# Side-chain changes in a minibinder for NrdI

NrdI is a flavoprotein associated with bacterial ribonucleotide reductase, and this one comes from the Terrabacteria group. The site considered here spans helices and neighboring loops, with hydrophobic side chains lying beside charged ones.

Target sequence: MHDDIKLVSGEEIVKPTGEVHVVYFSSISNNTHRFIQKLSVKNSRIPYELEEEINVDSDYVLITPTYSGGGEFTSGAVPKQVIKFLNKENNRNYCRGVIASGNTNFGNTFAMAGPILSKKLNVPLLYQFELLGTQNDVEKINEILKEFWGK

Starting binder, 90 residues: QNENDFLTERDVQEIFVDFIKKNKELLEKLKEALEKIKKADEKEKEKIAKRFLKEANKRVKSPAFKGLQELLIKLMVFTADSLLEIIAQQ

The predicted pose of the binder on its target:
Amino acid sequence: MHDDIKLVSGEEIVKPTGEVHVVYFSSISNNTHRFIQKLSVKNSRIPYELEEEINVDSDYVLITPTYSGGGEFTSGAVPKQVIKFLNKENNRNYCRGVIASGNTNFGNTFAMAGPILSKKLNVPLLYQFELLGTQNDVEKINEILKEFWGK
Amino acid sequence: QNENDFLTERDVQEIFVDFIKKNKELLEKLKEALEKIKKADEKEKEKIAKRFLKEANKRVKSPAFKGLQELLIKLMVFTADSLLEIIAQQ
Repeated sequence: MHDDIKLVSGEEIVKPTGEVHVVYFSSISNNTHRFIQKLSVKNSRIPYELEEEINVDSDYVLITPTYSGGGEFTSGAVPKQVIKFLNKENNRNYCRGVIASGNTNFGNTFAMAGPILSKKLNVPLLYQFELLGTQNDVEKINEILKEFWGK
Repeated sequence: QNENDFLTERDVQEIFVDFIKKNKELLEKLKEALEKIKKADEKEKEKIAKRFLKEANKRVKSPAFKGLQELLIKLMVFTADSLLEIIAQQ
């Protein structure tokens, strides 16, 4: 968990139970999709098409890319598909943490969707990584998820 | 932007103020910058926002905050009134 997102004051972190589970969004480029497959964990893909939807029934960590801002402030960082998924109370009630990817700006590392979603969902931001992710990122995320689930 | 969405423009504005309000001096500087932005022409608005955020980035020791800079410029330029309202509630 990043110290700068220590989150909601006085709020307890709710640890996940059950099977390690990742819910993720990936654009048609499939960059995030290919990264998720390397984790070898139960995963559920948020549909690219806004007319489609999924429902979840177990605790999960949300993994999302960050988009650059283009116009609207919230849609500039968080994919519209992720917002739609979270609009359903049942879906967001199972979220226990967030992992985000983003582009490195010159001189820094960022994944703007991470801090935004972590604060709004009141869950920890567990990790941030570069757009494509590396094998080191895969190893780190696997360690984080195992620890988060207490396994 | 759908007003019924779980994540809204208002939420992002509140998150921005939340990063700043921990430093009272910086919060006052934000108020001053926003008041100037309301009165500035379009070209000057962005310059004012960038100047404030350059200082804020030095004081808010947060990689997450640093990663939001382009979004924050847009928030300051386009939603100054809303940000001032949120600050007044602090």

All structures were computed, and every effect on binding was judged from a model's assessment of the predicted interface, with nothing measured. Each variant changed the binder and was built from, and compared with, the best design so far.

## 1. I15V

Binder I15, in helix 1, rested against target K119. With valine there, predicted affinity increased, and the change was kept. The binder shifted, bringing V15 onto target M112, P115 and I116 and binder E14 into a salt bridge with target K119. The smaller side chain probably let the helix settle against this hydrophobic patch.

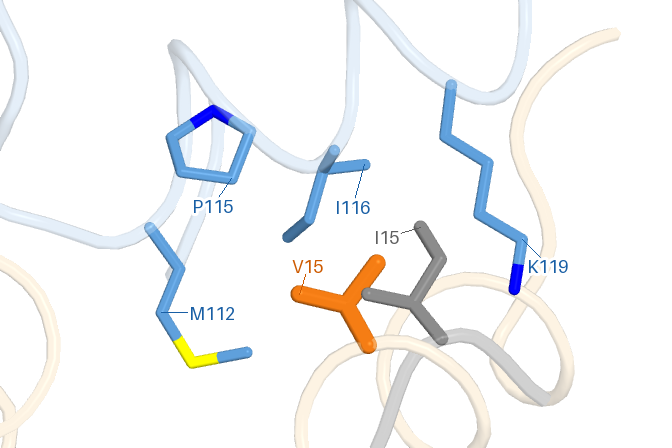
I15V with target M112, P115, I116 and K119; close-ups show the old side chain in gray, the new in orange and target residues in blue. In every panel, a dashed line is a polar contact in that particular model; the text goes by what most predictions agree on, which may be fewer bonds.

## 2. F6K and G67L

Both changes fell in binder loops. F6 lay against target L86, R92, K120 and L121, while G67 grazed target N108 and F110. The variant came out far behind in the prediction and was dropped. It could not be placed confidently on the target. Losing the aromatic ring was a plausible cause, though this pair alone could not establish that.

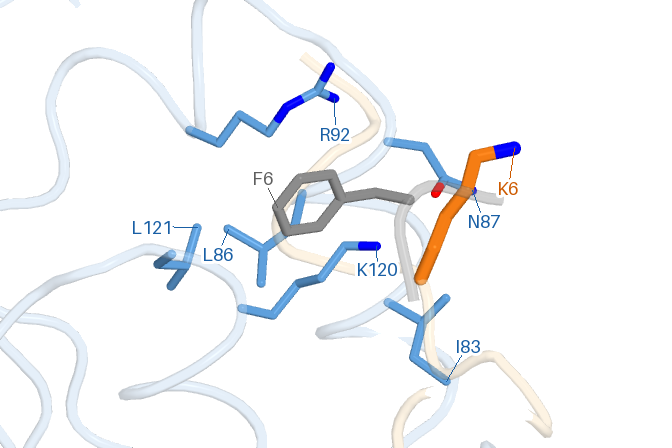
F6K laid onto the earlier design's pose, near target L86, R92, K120 and L121.

## 3. K66R and F78A

Binder loop residue K66 had no consistent partner, and F78, in helix 4, touched target F73. Predicted affinity barely moved, and neither change was kept. R66 only brushed target T109 and A78 still met target F73, suggesting that neither original side chain contributed much.

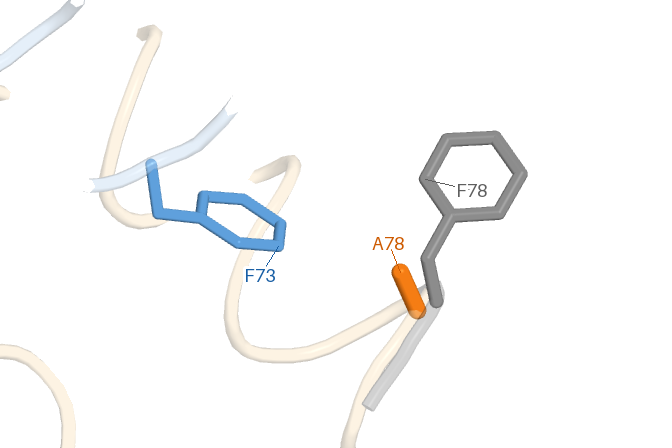
F78A beside target F73.

## 4. A64S

Binder loop residue A64 touched target P115, and its backbone hydrogen-bonded to target D4. Serine came out ahead in the prediction and was carried forward. It preserved those contacts and added hydrogen bonds to target D4 and Q128, so its hydroxyl probably satisfied polar partners while adding little bulk.

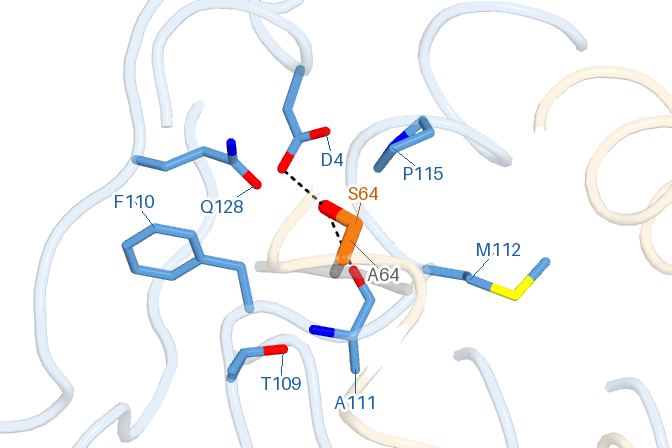
A64S with target D4, P115 and Q128.

## 5. L7V

In the binder's N-terminal loop, L7 contacted target T74, V78, I83, I116 and K120. Valine left predicted affinity about level, so leucine stayed. V7 reached only target I83, while binder F78 gained contact with target F73. The contacts did not explain why the shortening cost so little.

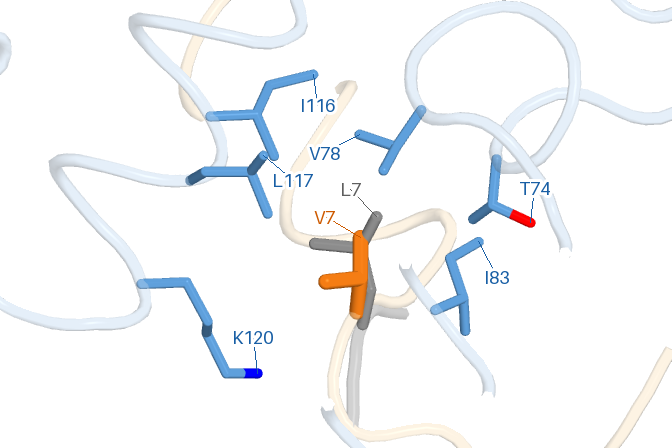
L7V among target T74, V78, I83, I116 and K120.

## 6. K74M

Binder K74, in helix 4, lay against target F73. Predicted affinity decreased sharply with methionine, which was discarded. M74 still touched that ring, so packing did not account for the drop. The lost positive charge may have mattered.

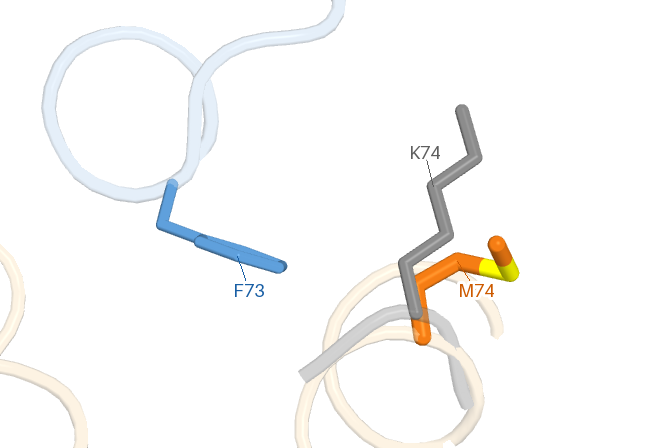
K74M next to target F73.

## 7. G67K

The backbone of binder G67 hydrogen-bonded to target T109. Lysine put the variant far behind in the prediction, and glycine remained. No reliable binding arrangement emerged. A long, charged side chain may have been hard to accommodate where the two loops met.

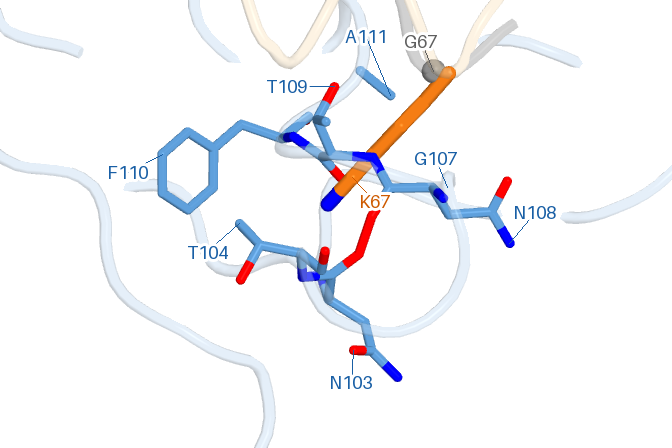
G67K laid onto the earlier design's pose, near target N108, T109 and F110.

## 8. S64N

Binder S64 hydrogen-bonded to target D4 and Q128 and touched target P115. Asparagine came out about even in the prediction and was not adopted. N64 retained those partners and also met target F110, suggesting that another compact polar residue could do the same job.

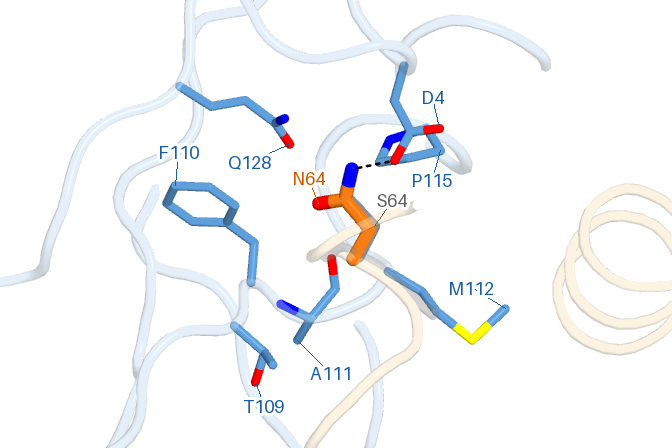
S64N with target D4, F110, P115 and Q128.

## 9. E9L

Binder E9, in helix 1, leaned on target F73. Leucine decreased predicted affinity and was set aside. L9 still touched the ring, and binder F78 joined it there. A hydrophobic residue might have seemed a natural partner for phenylalanine, and the contacts left the loss unexplained.

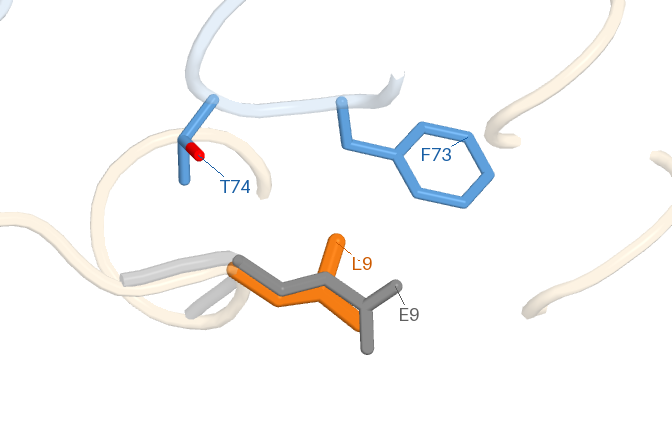
E9L beside target F73 and T74.

## 10. L7I and L72K

Binder L7 contacted target T74, V78, I83, I116 and K120, whereas L72, in helix 4, only skimmed target M112. Together the changes increased predicted affinity, and both entered the best design so far. I7 lay against target I83, I116, L117 and K120, and K72 had no lasting partner. Isoleucine may have fitted the hydrophobic surface better, or lysine may have suited an exposed position, but neither was tested alone.

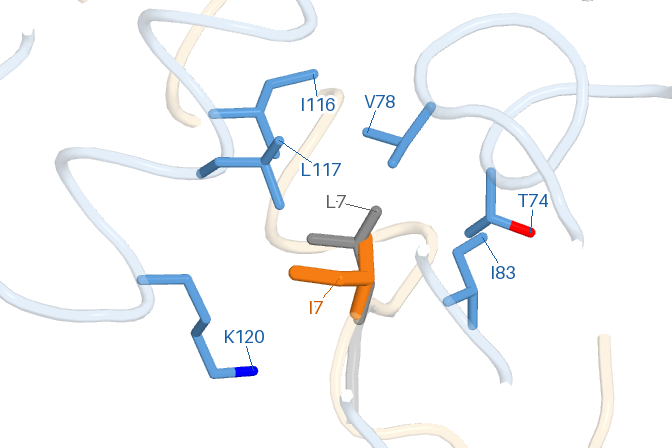
L7I among target I83, I116, L117 and K120.

## 11. G67L

Binder G67 now shared a backbone hydrogen bond with target F110. Predicted affinity was essentially unchanged with leucine, so glycine stayed. L67 preserved the bond and touched target T109, F110 and A111, although some packing elsewhere was lost. Bulk was evidently tolerable here. That pointed toward F6K as the problem in variant 2, though the surrounding design had since changed.

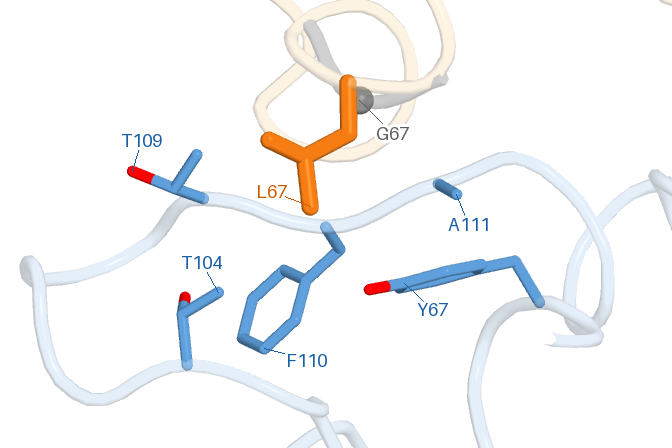
G67L with target T109, F110 and A111.

## 12. L68S

Binder loop residue L68 nestled against target Y67 and A111. The serine variant fell far behind in the prediction and was dropped. Its placement was too uncertain to assign contacts. A small polar side chain probably could not replace leucine's hydrophobic packing.

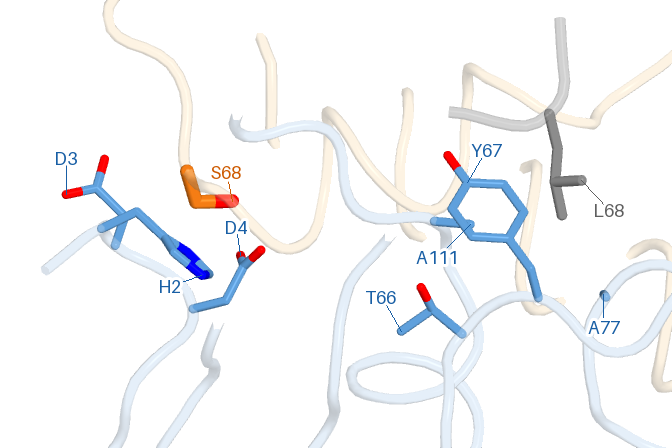
L68S laid onto the earlier design's pose, near target Y67 and A111.

## 13. K74Y

Binder K74 still rested on target F73. With tyrosine, predicted affinity decreased, so lysine was retained. Y74 also met the ring, but binder Q1 and V12 lost target T74, and binder G67 lost its backbone bond to target F110. As with methionine, a neutral replacement seemed to lack something lysine supplied, possibly attraction to nearby target E72.

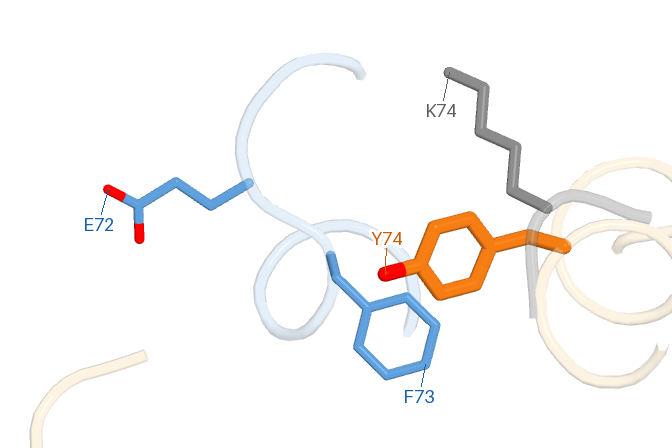
K74Y beside target E72 and F73.

## 14. E9V

Valine replaced binder E9, whose partner was target F73. The prediction was roughly a tie, and glutamate stayed. V9 maintained the contact, though binder G67 lost its backbone bond to target F110. The negative charge thus appeared dispensable, and leucine's setback may have reflected its shape.

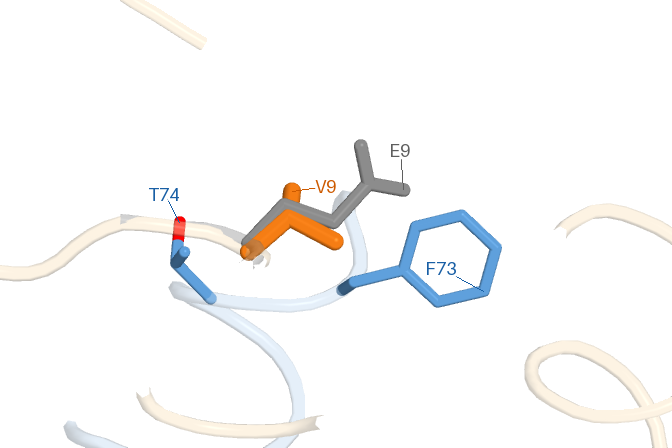
E9V beside target F73 and T74.

## 15. S64K

Binder S64 touched target P115 and hydrogen-bonded to target Q128. Lysine brought a large decrease in predicted affinity and was not kept. K64 formed a salt bridge with target D4 and contacted target P115, L125 and Q128, but binder P63 and G67 both lost their backbone bonds to target F110. The long side chain probably displaced the loop, costing more than the salt bridge returned.

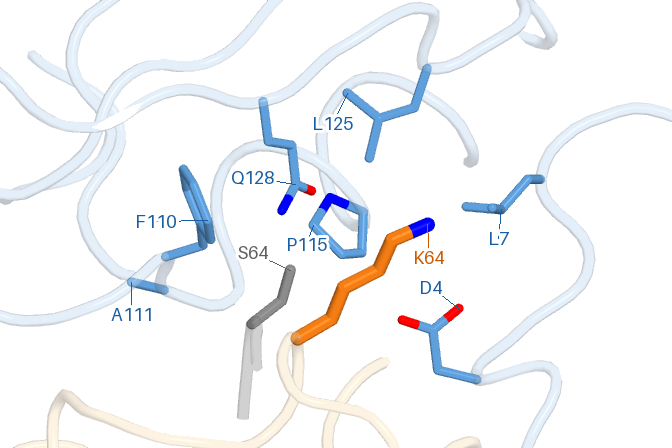
S64K with target D4, F110, P115, L125 and Q128.

## 16. D11Y and V15F

In binder helix 1, D11 formed a salt bridge with target K120, and V15 sat on target M112, P115 and I116. This variant came out far behind in the prediction and was discarded. No dependable pose was found. Removing the salt bridge, crowding the patch, or both could have been responsible.

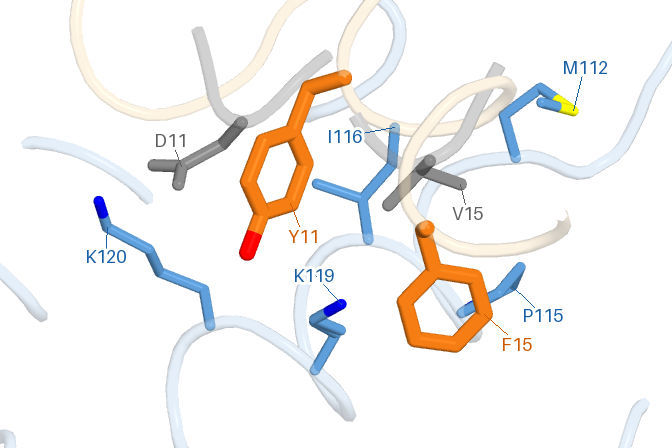
V15F and D11Y laid onto the earlier design's pose, near target M112, P115, I116 and K120.

## 17. V15L

Here binder V15 alone was changed, at its seat on target M112, P115 and I116. Predicted affinity decreased steeply, and valine remained. L15 reached the same residues, but binder V12 lost target A77, binder E14 its salt bridge to target K119, and binder P63 its backbone bond to target F110. Like the original isoleucine, leucine was probably too large for the helix to sit closely.

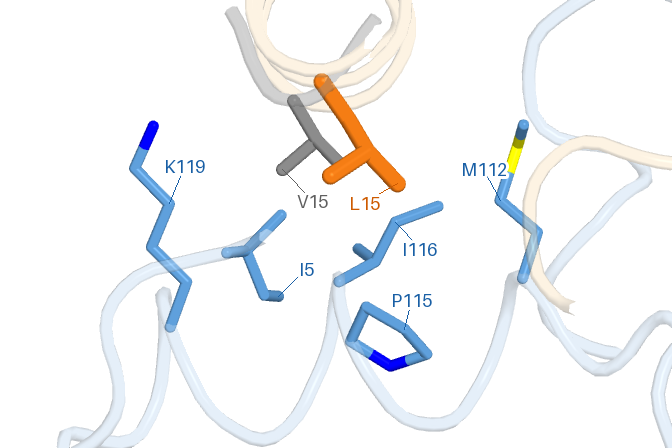
V15L with target M112, P115, I116 and K119.

## What the predictions favor

The best design overall was variant 10, carrying L7I, I15V, A64S and L72K. It came out far ahead of the start in the prediction, with a confidently modelled interface.

Final sequence: QNENDFITERDVQEVFVDFIKKNKELLEKLKEALEKIKKADEKEKEKIAKRFLKEANKRVKSPSFKGLQELKIKLMVFTADSLLEIIAQQ

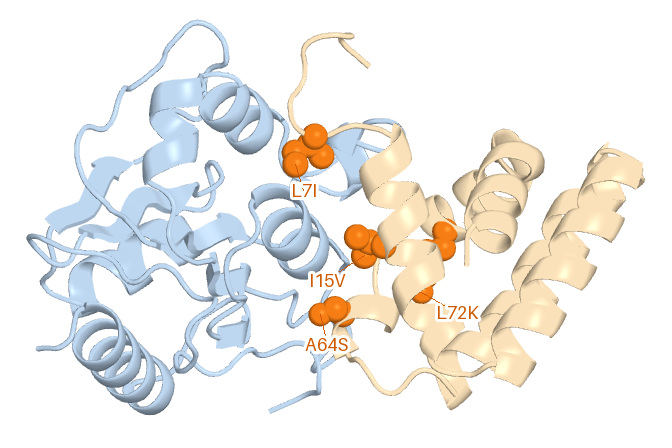
The final complex, with the target in pale blue, the binder in pale orange and side chains that differ from the start as orange spheres.

Along the target's helices, the predictions favor closely fitted hydrophobic packing. Binder position 15 does best with valine against target M112, P115 and I116. Position 7 accepts branched aliphatic residues near target I83, and position 6 probably benefits from an aromatic ring beside target L86 and L121. Acidic binder residues D11, E14 and D18 pair with target K119 and K120, though none was tested alone.

In the binder loop that pairs with the backbone of target F110, they favor serine or asparagine at 64, facing target D4 and Q128, and leucine at 68, facing target Y67 and A111. Beside target F73, they favor lysine at binder position 74 and glutamate or valine at 9.

The binder choices predicted to weaken binding, and so to avoid, are side chains larger than valine at 15, lysine at 64, 67 and probably 6, serine at 68, leucine at 9, and methionine or tyrosine at 74.